The target is an HTH arsR-type domain-containing protein from bacteria. Domains of this family typically occur in DNA-binding proteins that regulate transcription.

The site on it combines helix residues (R30, E33, F36, I37, E40, S48, E51, I52, M53) with loop residues (N41, G43, V44, T45, N54). Three glutamates give it negative charge, F36, I37, V44, I52 and M53 offer greasy surface, and the loops expose polar backbone.

Target sequence: MLAKKRRKIKKQQKTPKQMEHHLKGVANHRRIEILFIVAENDGVTLDSICEIMNGNIKTISEHTKKLVQSGLINKARKGRGVAHSLSPYGKRFLKFIKYF

The binder is a nanobody, a single antibody domain that usually grips its target with three loops, CDR1, CDR2 and CDR3. Residues are numbered sequentially along each chain.

Starting nanobody: QVQLQESGGGLVQPGGSLRLSCAASGLTVTYHAMSWYRQAPGKERELVATTFPYTPGTQYADSVKGRFTISRDNAKNTVSLQMNSLKPEDTAVYYCNLKFLRNNVVYNYWGQGTQVTVSS

Backbone model:
């Protein structure tokens, strides 16, 4: 049996370019609001986000897309719907901004 | 049971001020979007202002921006609407609204409304 490959993964610093990618995803108050909604409502749909925020679906869809692209939320298909959840990085980032 | 009760309406002259209050019971306002809507006779109910939890986010209808201020008091479990520089076109029944999301269902709660009348 070969040596076990499990390693203790230390927290790694993001490069400045990686940080820019994530920060651009949250440089908008609407997207920060969406992060909180998703944090409190794992699996929330786009329609529910829109209704809570009093927003139109096109605008909110663009915001959720940017949050996915920046690695802060994940989308998953559930039948014909799309569920939103925080990524692991999204959870860490939310803790940071909550105590900012 | 969630209940919302508005107060603070009345008759006021143009240019005057009123402060509406919405007391919530059965659910805390701390973690929910709270809004004021208004409905004038013969018109559709329209959004006036919203305050969101967790961020200093507010929304205002263009017609009230700069004159109205929405605020919440988590300790008293209330949301308020300070209305300054009132105009006759602000005459309406004002409704408090609370929205929350649970299990992908959005629940809406409405108060009974309070009349605001702006006239000479």
């Amino acid at each position: 049996m070969l040596a076990k490959k499990r390693r203790k993964i230390k927290k790694q610093q993001k490069t400045p370019k990686q940080m820019e990618h994530h920060l651009k995803g949250v440089a908008n108050h609407r997207r920060i609001e969406i992060l909180f909604i998703v944090a409190e409502n794992d699996g929330v749909t786009l329609d529910s986000i829109c209704e809570i925020m009093n927003g139109n679906i096109k605008t909110i869809s663009e915001h959720t897309k940017k949050l996915v692209q920046s690695g802060l939320i994940n989308k998953a298909r559930k039948g014909r719907g799309v569920a939103h959840s925080l990524s692991p990085y999204g959870k860490r980032f939310l803790k940071f901004i909550k105590y900012f | 049971q969630v209940q919302l009760q508005e107060s603070g309406g009345g008759l006021v002259q143009p240019g005057g001020s009123l402060r509406l209050s919405c007391a919530a019971s059965g659910l805390t306002v701390t973690y929910h979007a709270m809004s004021w809507y208004r409905q004038a006779p013969g018109k559709e109910r329209e959004l006036v202002a919203t305050t969101f939890p967790y961020t200093p986010g507010t929304q205002y209808a263009d017609s009230v921006k700069g004159r109205f201020t929405i605020s919440r008091d988590n300790a008293k479990n209330t949301v308020s609407l300070q209305m300054n520089s009132l105009k006759p076109e602000d005459t309406a029944v004002y409704y408090c609204n609370l929205k929350f999301l649970r299990n992908n269902v959005v629940y809406n709660y409405w108060g009974q409304g309070t009349q605001v009348t702006v006239s000479s």

In the starting model, CDR2 and CDR3 make most of the contacts. The binder's F52 and Y54 cover E33, M53, F36 and E40, while K99, L101, N104, V106 and N108 reach E51, I52 and the loops. All structures and outcomes here come from computer prediction, not from measurement, and real binding may differ.

Each mutant below is built on the current lead, the best design so far, and compared with it.

### Mutant 1: Y54R/N104Q

Y54, in CDR2, packs against the target's F36 and E40. N104, in CDR3, hydrogen-bonds through its side chain to the backbone of G43 and T45, packs on V44, and makes a backbone hydrogen bond to S48. The mutant takes arginine at 54 and glutamine at 104.

Computed binding holds about level, so the starting design remains the current lead. R54 stays on F36 and forms a salt bridge with E40, but Q104 only grazes the loop from D42 to T45, and S48. A gain at 54 may be offsetting a loss at 104, though the pair cannot be separated.

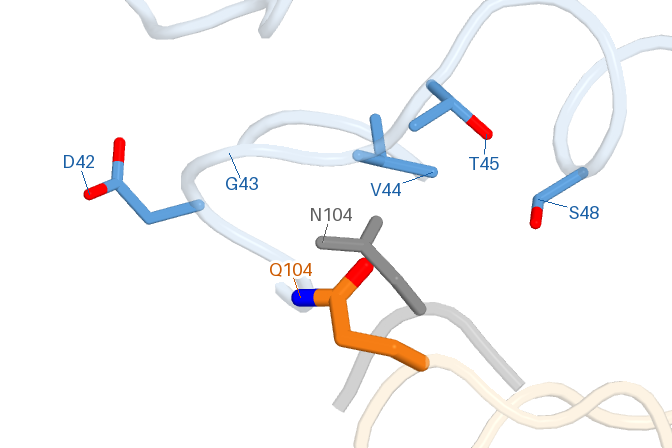
N104Q in close-up, with the old side chain in gray, the new one in orange and the target's D42, G43, V44, T45 and S48 in blue. Dashes in these pictures mark polar contacts in a single prediction; only those that persist from model to model count as bonds in the text.

### Mutant 2: Y54I/F100L

Y54 again gives way, this time to isoleucine. In CDR3, F100, which just brushes the target's I52, becomes leucine.

This mutant outperforms the lead in silico, and both replacements are carried forward. The contacts do not explain why: I54 packs on E40 but no longer on F36, L100 has no steady partner, and the neighboring K99 loses its hydrogen bond to N54.

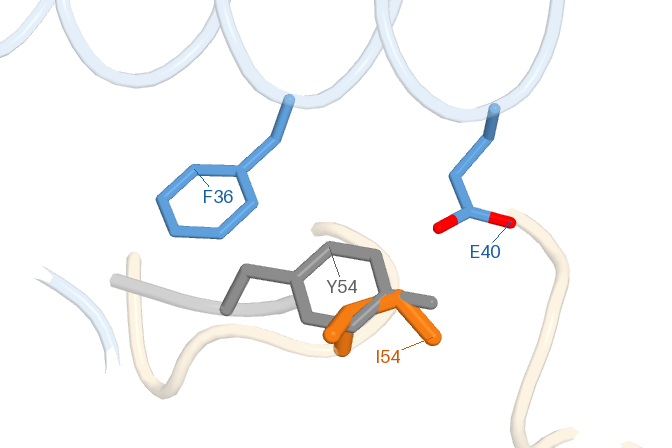
Y54I in close-up, with the target's F36 and E40.

### Mutant 3: P56G

P56 sits in CDR2 without a steady contact to the target. Here it is replaced by glycine, the only change.

Computed binding goes up, and G56 joins the current lead. Glycine touches nothing either, but nearby T55 now packs on the target's E33, while I54 loses its packing on E40. Glycine is more flexible than proline, so the loop may be settling differently; the effect appears to be indirect.

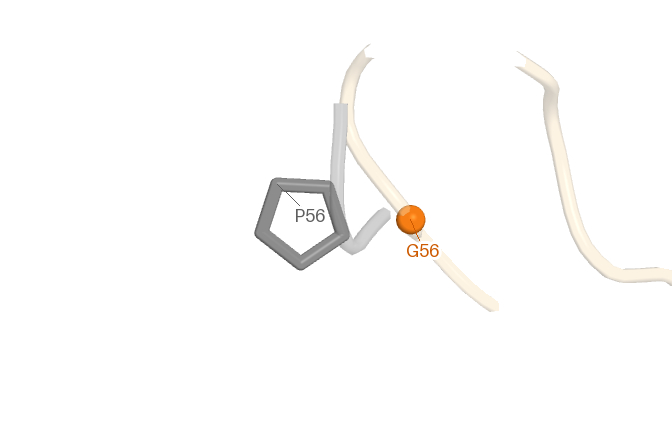
P56G in close-up, where no target residue lies close enough to be drawn.

### Mutant 4: L101I/Y107E

L101, in CDR3, packs on the target's N41, S48 and I52. It becomes isoleucine, a side chain of the same size but different shape. Y107, also in CDR3 and without a steady contact, becomes glutamate.

The combination is computed to be unfavorable, and the lead stays as it was. I101 keeps N41 and I52 but not S48, and E107 touches nothing steadily. N104 loses its packing on V44 and its hydrogen bonds to T45, while Q59 gains one to N54. The weaker hold of N104 may contribute, but neither replacement can be singled out.

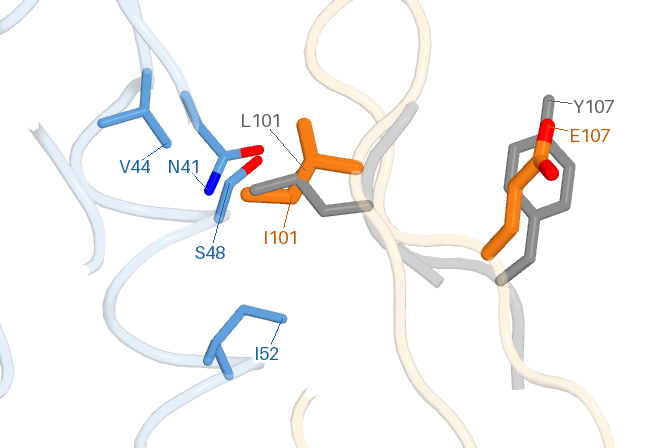
L101I and Y107E in close-up, with the target's N41, V44, S48 and I52.

### Mutant 5: T30K/L101I

The same isoleucine at 101 returns, now paired with lysine in place of T30. That threonine belongs to CDR1 and has no steady contact in the current lead.

The mutant underperforms in silico and is set aside. K30 finds no steady partner, despite the acidic residues on this face of the target, and I101 again packs on N41 and I52 without S48. That lost contact may matter, but the contacts alone give no firm explanation.

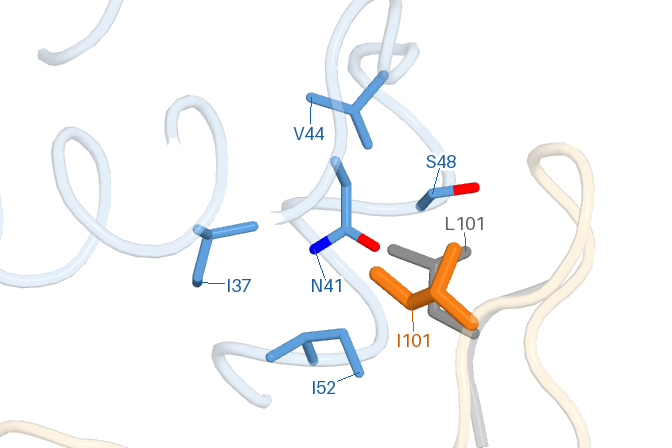
L101I in close-up, with the target's I37, N41, V44, S48 and I52.

### Mutant 6: F52I/Q59E/N108D

Three contact residues change together. In CDR2, F52 packs on the target's E33, I52 and M53, and Q59 hydrogen-bonds to R30. In CDR3, N108 hydrogen-bonds to E51. They become isoleucine, glutamate and aspartate.

Computed binding goes down by a large margin, and the lead is unchanged. The model no longer settles on a reliable placement for the binder, so there are no new contacts to interpret. One plausible factor is charge, since D108 would bring a negative group toward the negative E51, but the three replacements cannot be untangled.

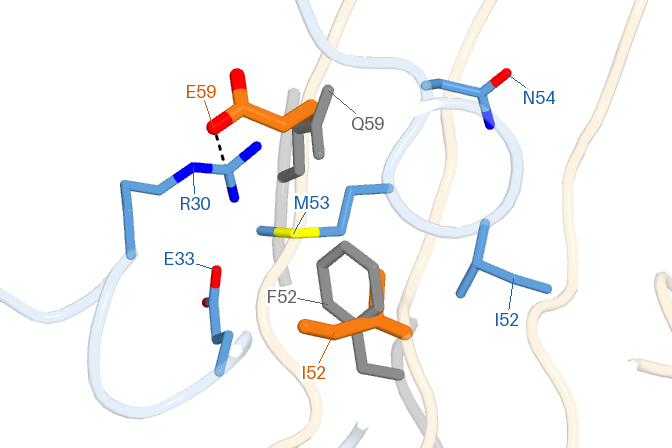
F52I and Q59E in close-up, with the target's R30, E33, I52, M53 and N54.

### Mutant 7: S35M/T50Y/N108F

S35, in CDR1, grazes the target's N54, and T50, in CDR2, hydrogen-bonds to that same residue. N108 bonds to E51 as before. The replacements are methionine, tyrosine and phenylalanine, all bulkier.

The result is computed to be unfavorable, and the lead stands. Y50 packs on M53, F108 packs on E51, and M35 has no steady contact. The binder's F52 shifts from M53 toward F36 and I37. K99 trades packing on E51 for a hydrogen bond to its backbone. The hydrogen bonds to N54 from T50 and Y37 are gone, as is the one from N108 to E51; this loss of polar pairing probably outweighs the added greasy surface.

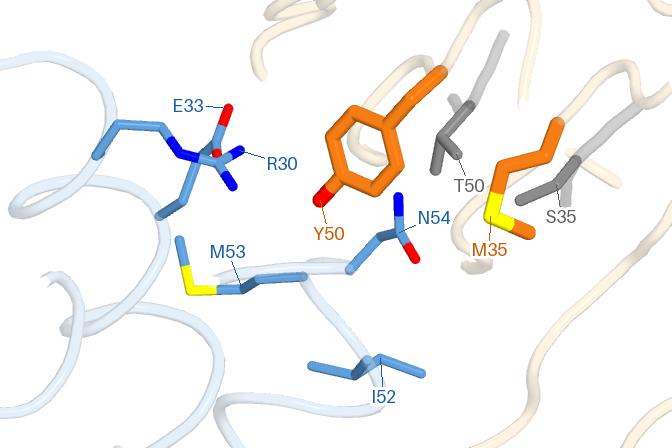
T50Y and S35M in close-up, with the target's R30, E33, I52, M53 and N54.

### Mutant 8: H32Y/P53S/L101I

H32, in CDR1, has no steady contact, and P53, in CDR2, only skims the target's E33. They become tyrosine and serine. L101, packed on N41, S48 and I52, becomes isoleucine once more.

This mutant outperforms the lead in silico by a wide margin, and all three replacements are carried forward. I101 now keeps all three of its partners. Y32 and S53 have no steady contacts, yet CDR1 engages: T30 hydrogen-bonds to E40, and Y31 hydrogen-bonds to E33 and packs on F36. Some CDR3 contacts disappear, including K99 on E51 and V106 on I52. The new polar contacts to two glutamates may drive the gain, but no single replacement can claim it.

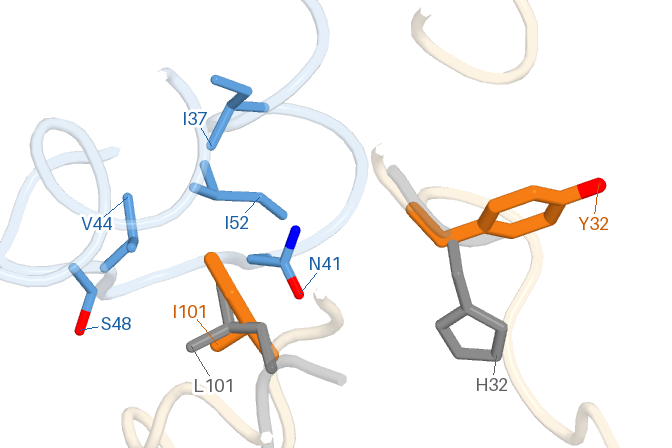
L101I and H32Y in close-up, with the target's I37, N41, V44, S48 and I52.

### Mutant 9: I101Y

I101 alone changes here. It packs on the target's N41, S48 and I52, and tyrosine replaces it.

Computed binding goes down sharply, so I101 stays in the lead. Y101 actually touches more, adding V44 to the same three partners, and K99 and V106 regain packing on E51 and I52. What vanishes is the CDR1 contact set: T30 to E40, and Y31 to E33 and F36. The larger side chain probably shifts the binder enough to cost those contacts.

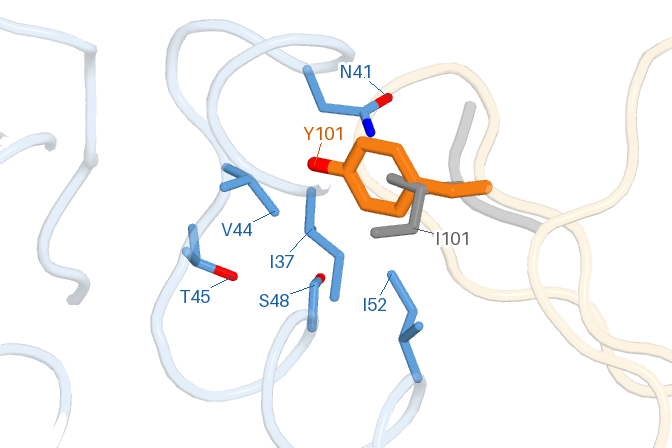
I101Y in close-up, with the target's I37, N41, V44, T45, S48 and I52.

### Mutant 10: T30D

T30 hydrogen-bonds to the target's E40 in the current lead. Its replacement is aspartate, which carries a negative charge.

Computed binding stays about the same, and the lead does not change. D30 sits close to E40, a pairing of like charges that should repel, and N104 loses its packing on V44 and its bond to the T45 backbone. The contacts do not show what compensates, but the hydrogen bond from T30 does not look decisive by itself.

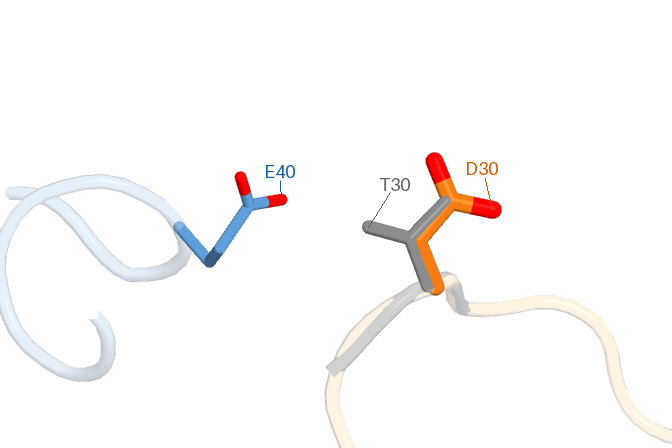
T30D in close-up, with the target's E40.

### Mutant 11: A33V/I101L

A33, in CDR1, brushes the target's I52 and becomes the bulkier valine. I101 returns to leucine.

The pair is computed to be strongly unfavorable, and neither replacement is kept. V33 now packs on I52, while L101 holds only N41, losing S48 and I52. N104 gains a hydrogen bond to T45 but leaves V44, and N108 loses its bond to E51. Valine's added bulk may be crowding the site, although the change at 101 could equally contribute.

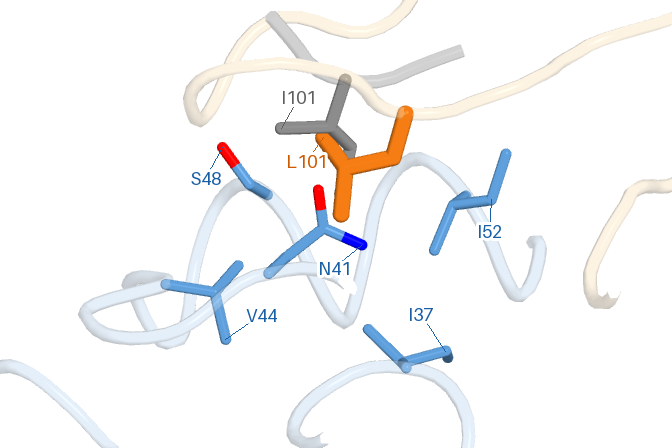
I101L in close-up, with the target's I37, N41, V44, S48 and I52.

### Mutant 12: G57N/K99N/V106L

G57, in CDR2, grazes the target's E33. In CDR3, K99 hydrogen-bonds to N54 and to the backbone of E51 and packs on I52, while V106 packs on S48 and E51. The replacements are asparagine at 57 and 99, and leucine at 106.

Computed binding falls far below the lead, which stays in place. N57 packs on H29, and L106 exchanges S48 for I52. N99 merely grazes I52, and Y31 loses F36 and E40 while packing on E33 and M53. Asparagine is shorter than lysine and uncharged, which may explain the lost hydrogen bonds at 99, but the three changes came together.

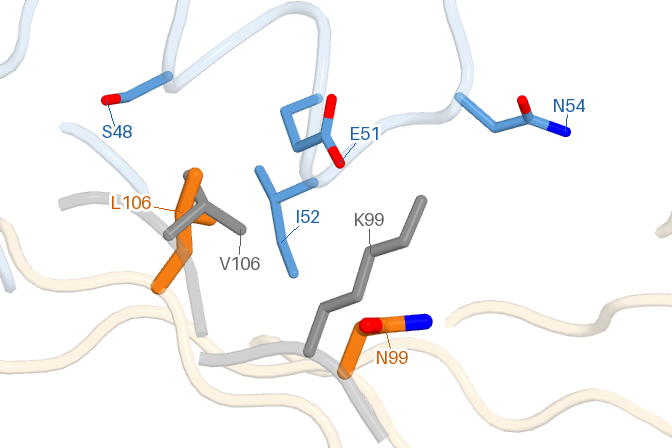
V106L and K99N in close-up, with the target's S48, E51, I52 and N54.

### Mutant 13: S35L/I54E/V106Y

S35 grazes the target's N54, I54 packs on F36 and E40, and V106 packs on S48 and E51. They become leucine, glutamate and tyrosine.

The mutant underperforms by a large margin in silico and is dropped. E54 only skims F36, L35 has no steady contact, and Y106 keeps E51 but not S48. Elsewhere, Q59 loses its bond to the M53 backbone, and N104 swaps its contacts with V44 and T45 for the backbone of D42. A negative side chain at 54 probably suits the neighborhood of E40 poorly, though its share of the loss is unknown.

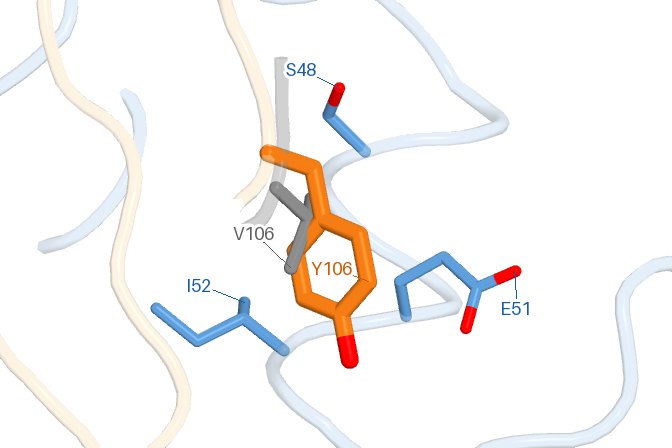
V106Y in close-up, with the target's S48, E51 and I52.

### Mutant 14: Y31F

Y31, in CDR1, hydrogen-bonds to the target's E33 and packs on F36, I37, E40 and I52. Phenylalanine replaces it, keeping the ring but removing the hydroxyl.

Computed binding goes down, and Y31 is retained. F31 packs on E33, I37 and I52, and the backbones at 30 and 31 both hydrogen-bond to E40, but I54 no longer packs there. Without a hydroxyl, the side chain cannot hydrogen-bond to E33, the likeliest reason for the drop.

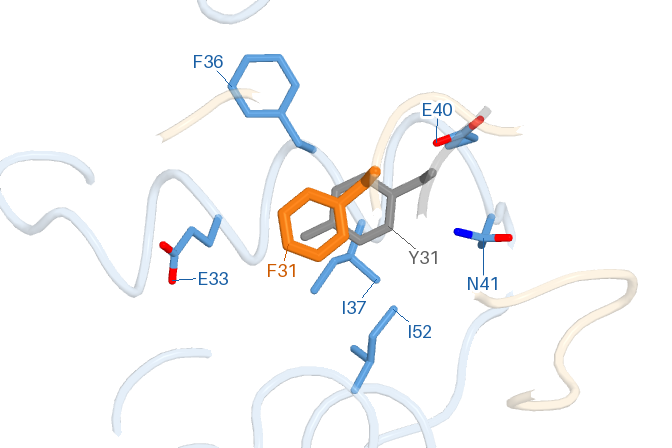
Y31F in close-up, with the target's E33, F36, I37, E40, N41 and I52.

### Mutant 15: Y32W/A33V

Y32 has no steady contact with the target, and A33 brushes I52. They become tryptophan and valine.

This combination is computed to be far less favorable than the lead, which remains unchanged. W32 still touches nothing steadily, and V33 packs on I52. Meanwhile Y31 loses its bond to E33, Q59 its bond to the M53 backbone, and I101 its packing on S48. The extra bulk in CDR1 may disturb these neighbors, but the source could be either position.

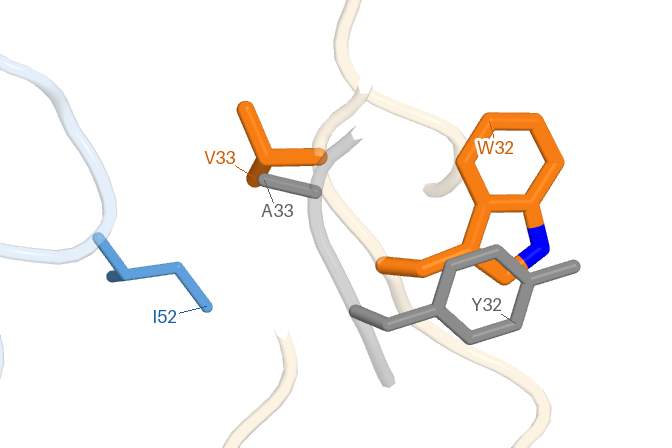
A33V and Y32W in close-up, with the target's I52.

### Mutant 16: T30V/Y31L/F52V

T30 bonds to the target's E40, Y31 bonds to E33 and packs on its neighbors, and F52 packs on E33 and M53. Valine, leucine and valine take their places.

Computed binding goes down, and the lead keeps its original residues. V30 packs on E40, and L31 on F36, I37 and E40, but V52 only grazes I52. Hydrogen bonds from Y37 to N54, T55 to E33 and K99 to the E51 backbone also disappear. Nonpolar side chains cannot hydrogen-bond to the glutamates, which probably contributes.

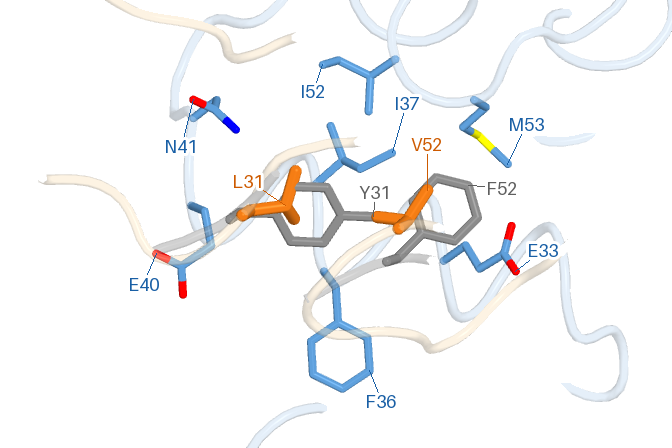
Y31L and F52V in close-up, with the target's E33, F36, I37, E40, N41, I52 and M53.

### The best design and what this target wants

The best design overall is mutant 8, predicted to be far better than the start. It carries H32Y, P53S, Y54I, P56G, F100L and L101I.

Final nanobody: QVQLQESGGGLVQPGGSLRLSCAASGLTVTYYAMSWYRQAPGKERELVATTFSITGGTQYADSVKGRFTISRDNAKNTVSLQMNSLKPEDTAVYYCNLKLIRNNVVYNYWGQGTQVTVSS

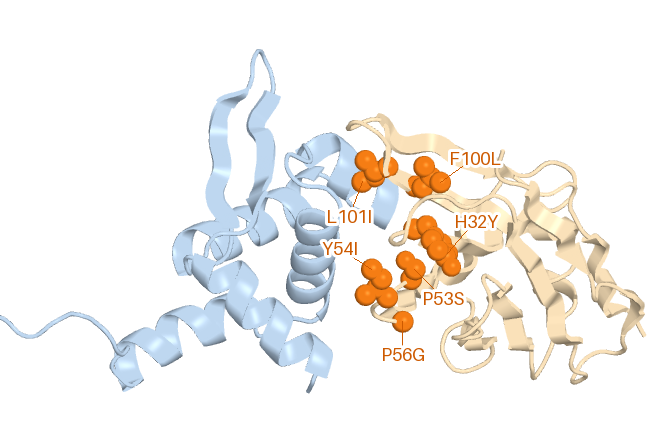
The whole final complex, with the target in pale blue, the binder in pale orange and the side chains that differ from the start as orange spheres.

The predictions favor a binder that pairs polar groups with the glutamates and loops while covering the greasy patches between them. Y31 is the clearest case: it needs both its ring and its hydroxyl, since phenylalanine alone lowers computed binding. Position 30 is less strict, as aspartate there makes no difference.

At 101, a compact isoleucine suits N41, S48 and I52, and tyrosine is clearly disfavored. Isoleucine also appeared in two weaker mutants, so its value seems to depend on the surrounding residues. At 54, isoleucine serves well, arginine remains plausible, and glutamate is best avoided near E40.

The evidence is softer where changes came only in groups. It favors keeping F52 over E33 and M53, T50 and K99 bonded to N54, Q59 near R30, V106 against S48 and E51, and N108 bonded to E51. N104 suits the G43 to T45 loop, though glutamine was tested only alongside another change. Small A33 also looks safer than valine.

Finally, residues without direct contacts still matter. Glycine at 56 raises computed binding by itself, so loop flexibility deserves attention. The main things to avoid are extra bulk in tight places, negative charge facing E40 or E51, and greasy replacements for side chains that hydrogen-bond.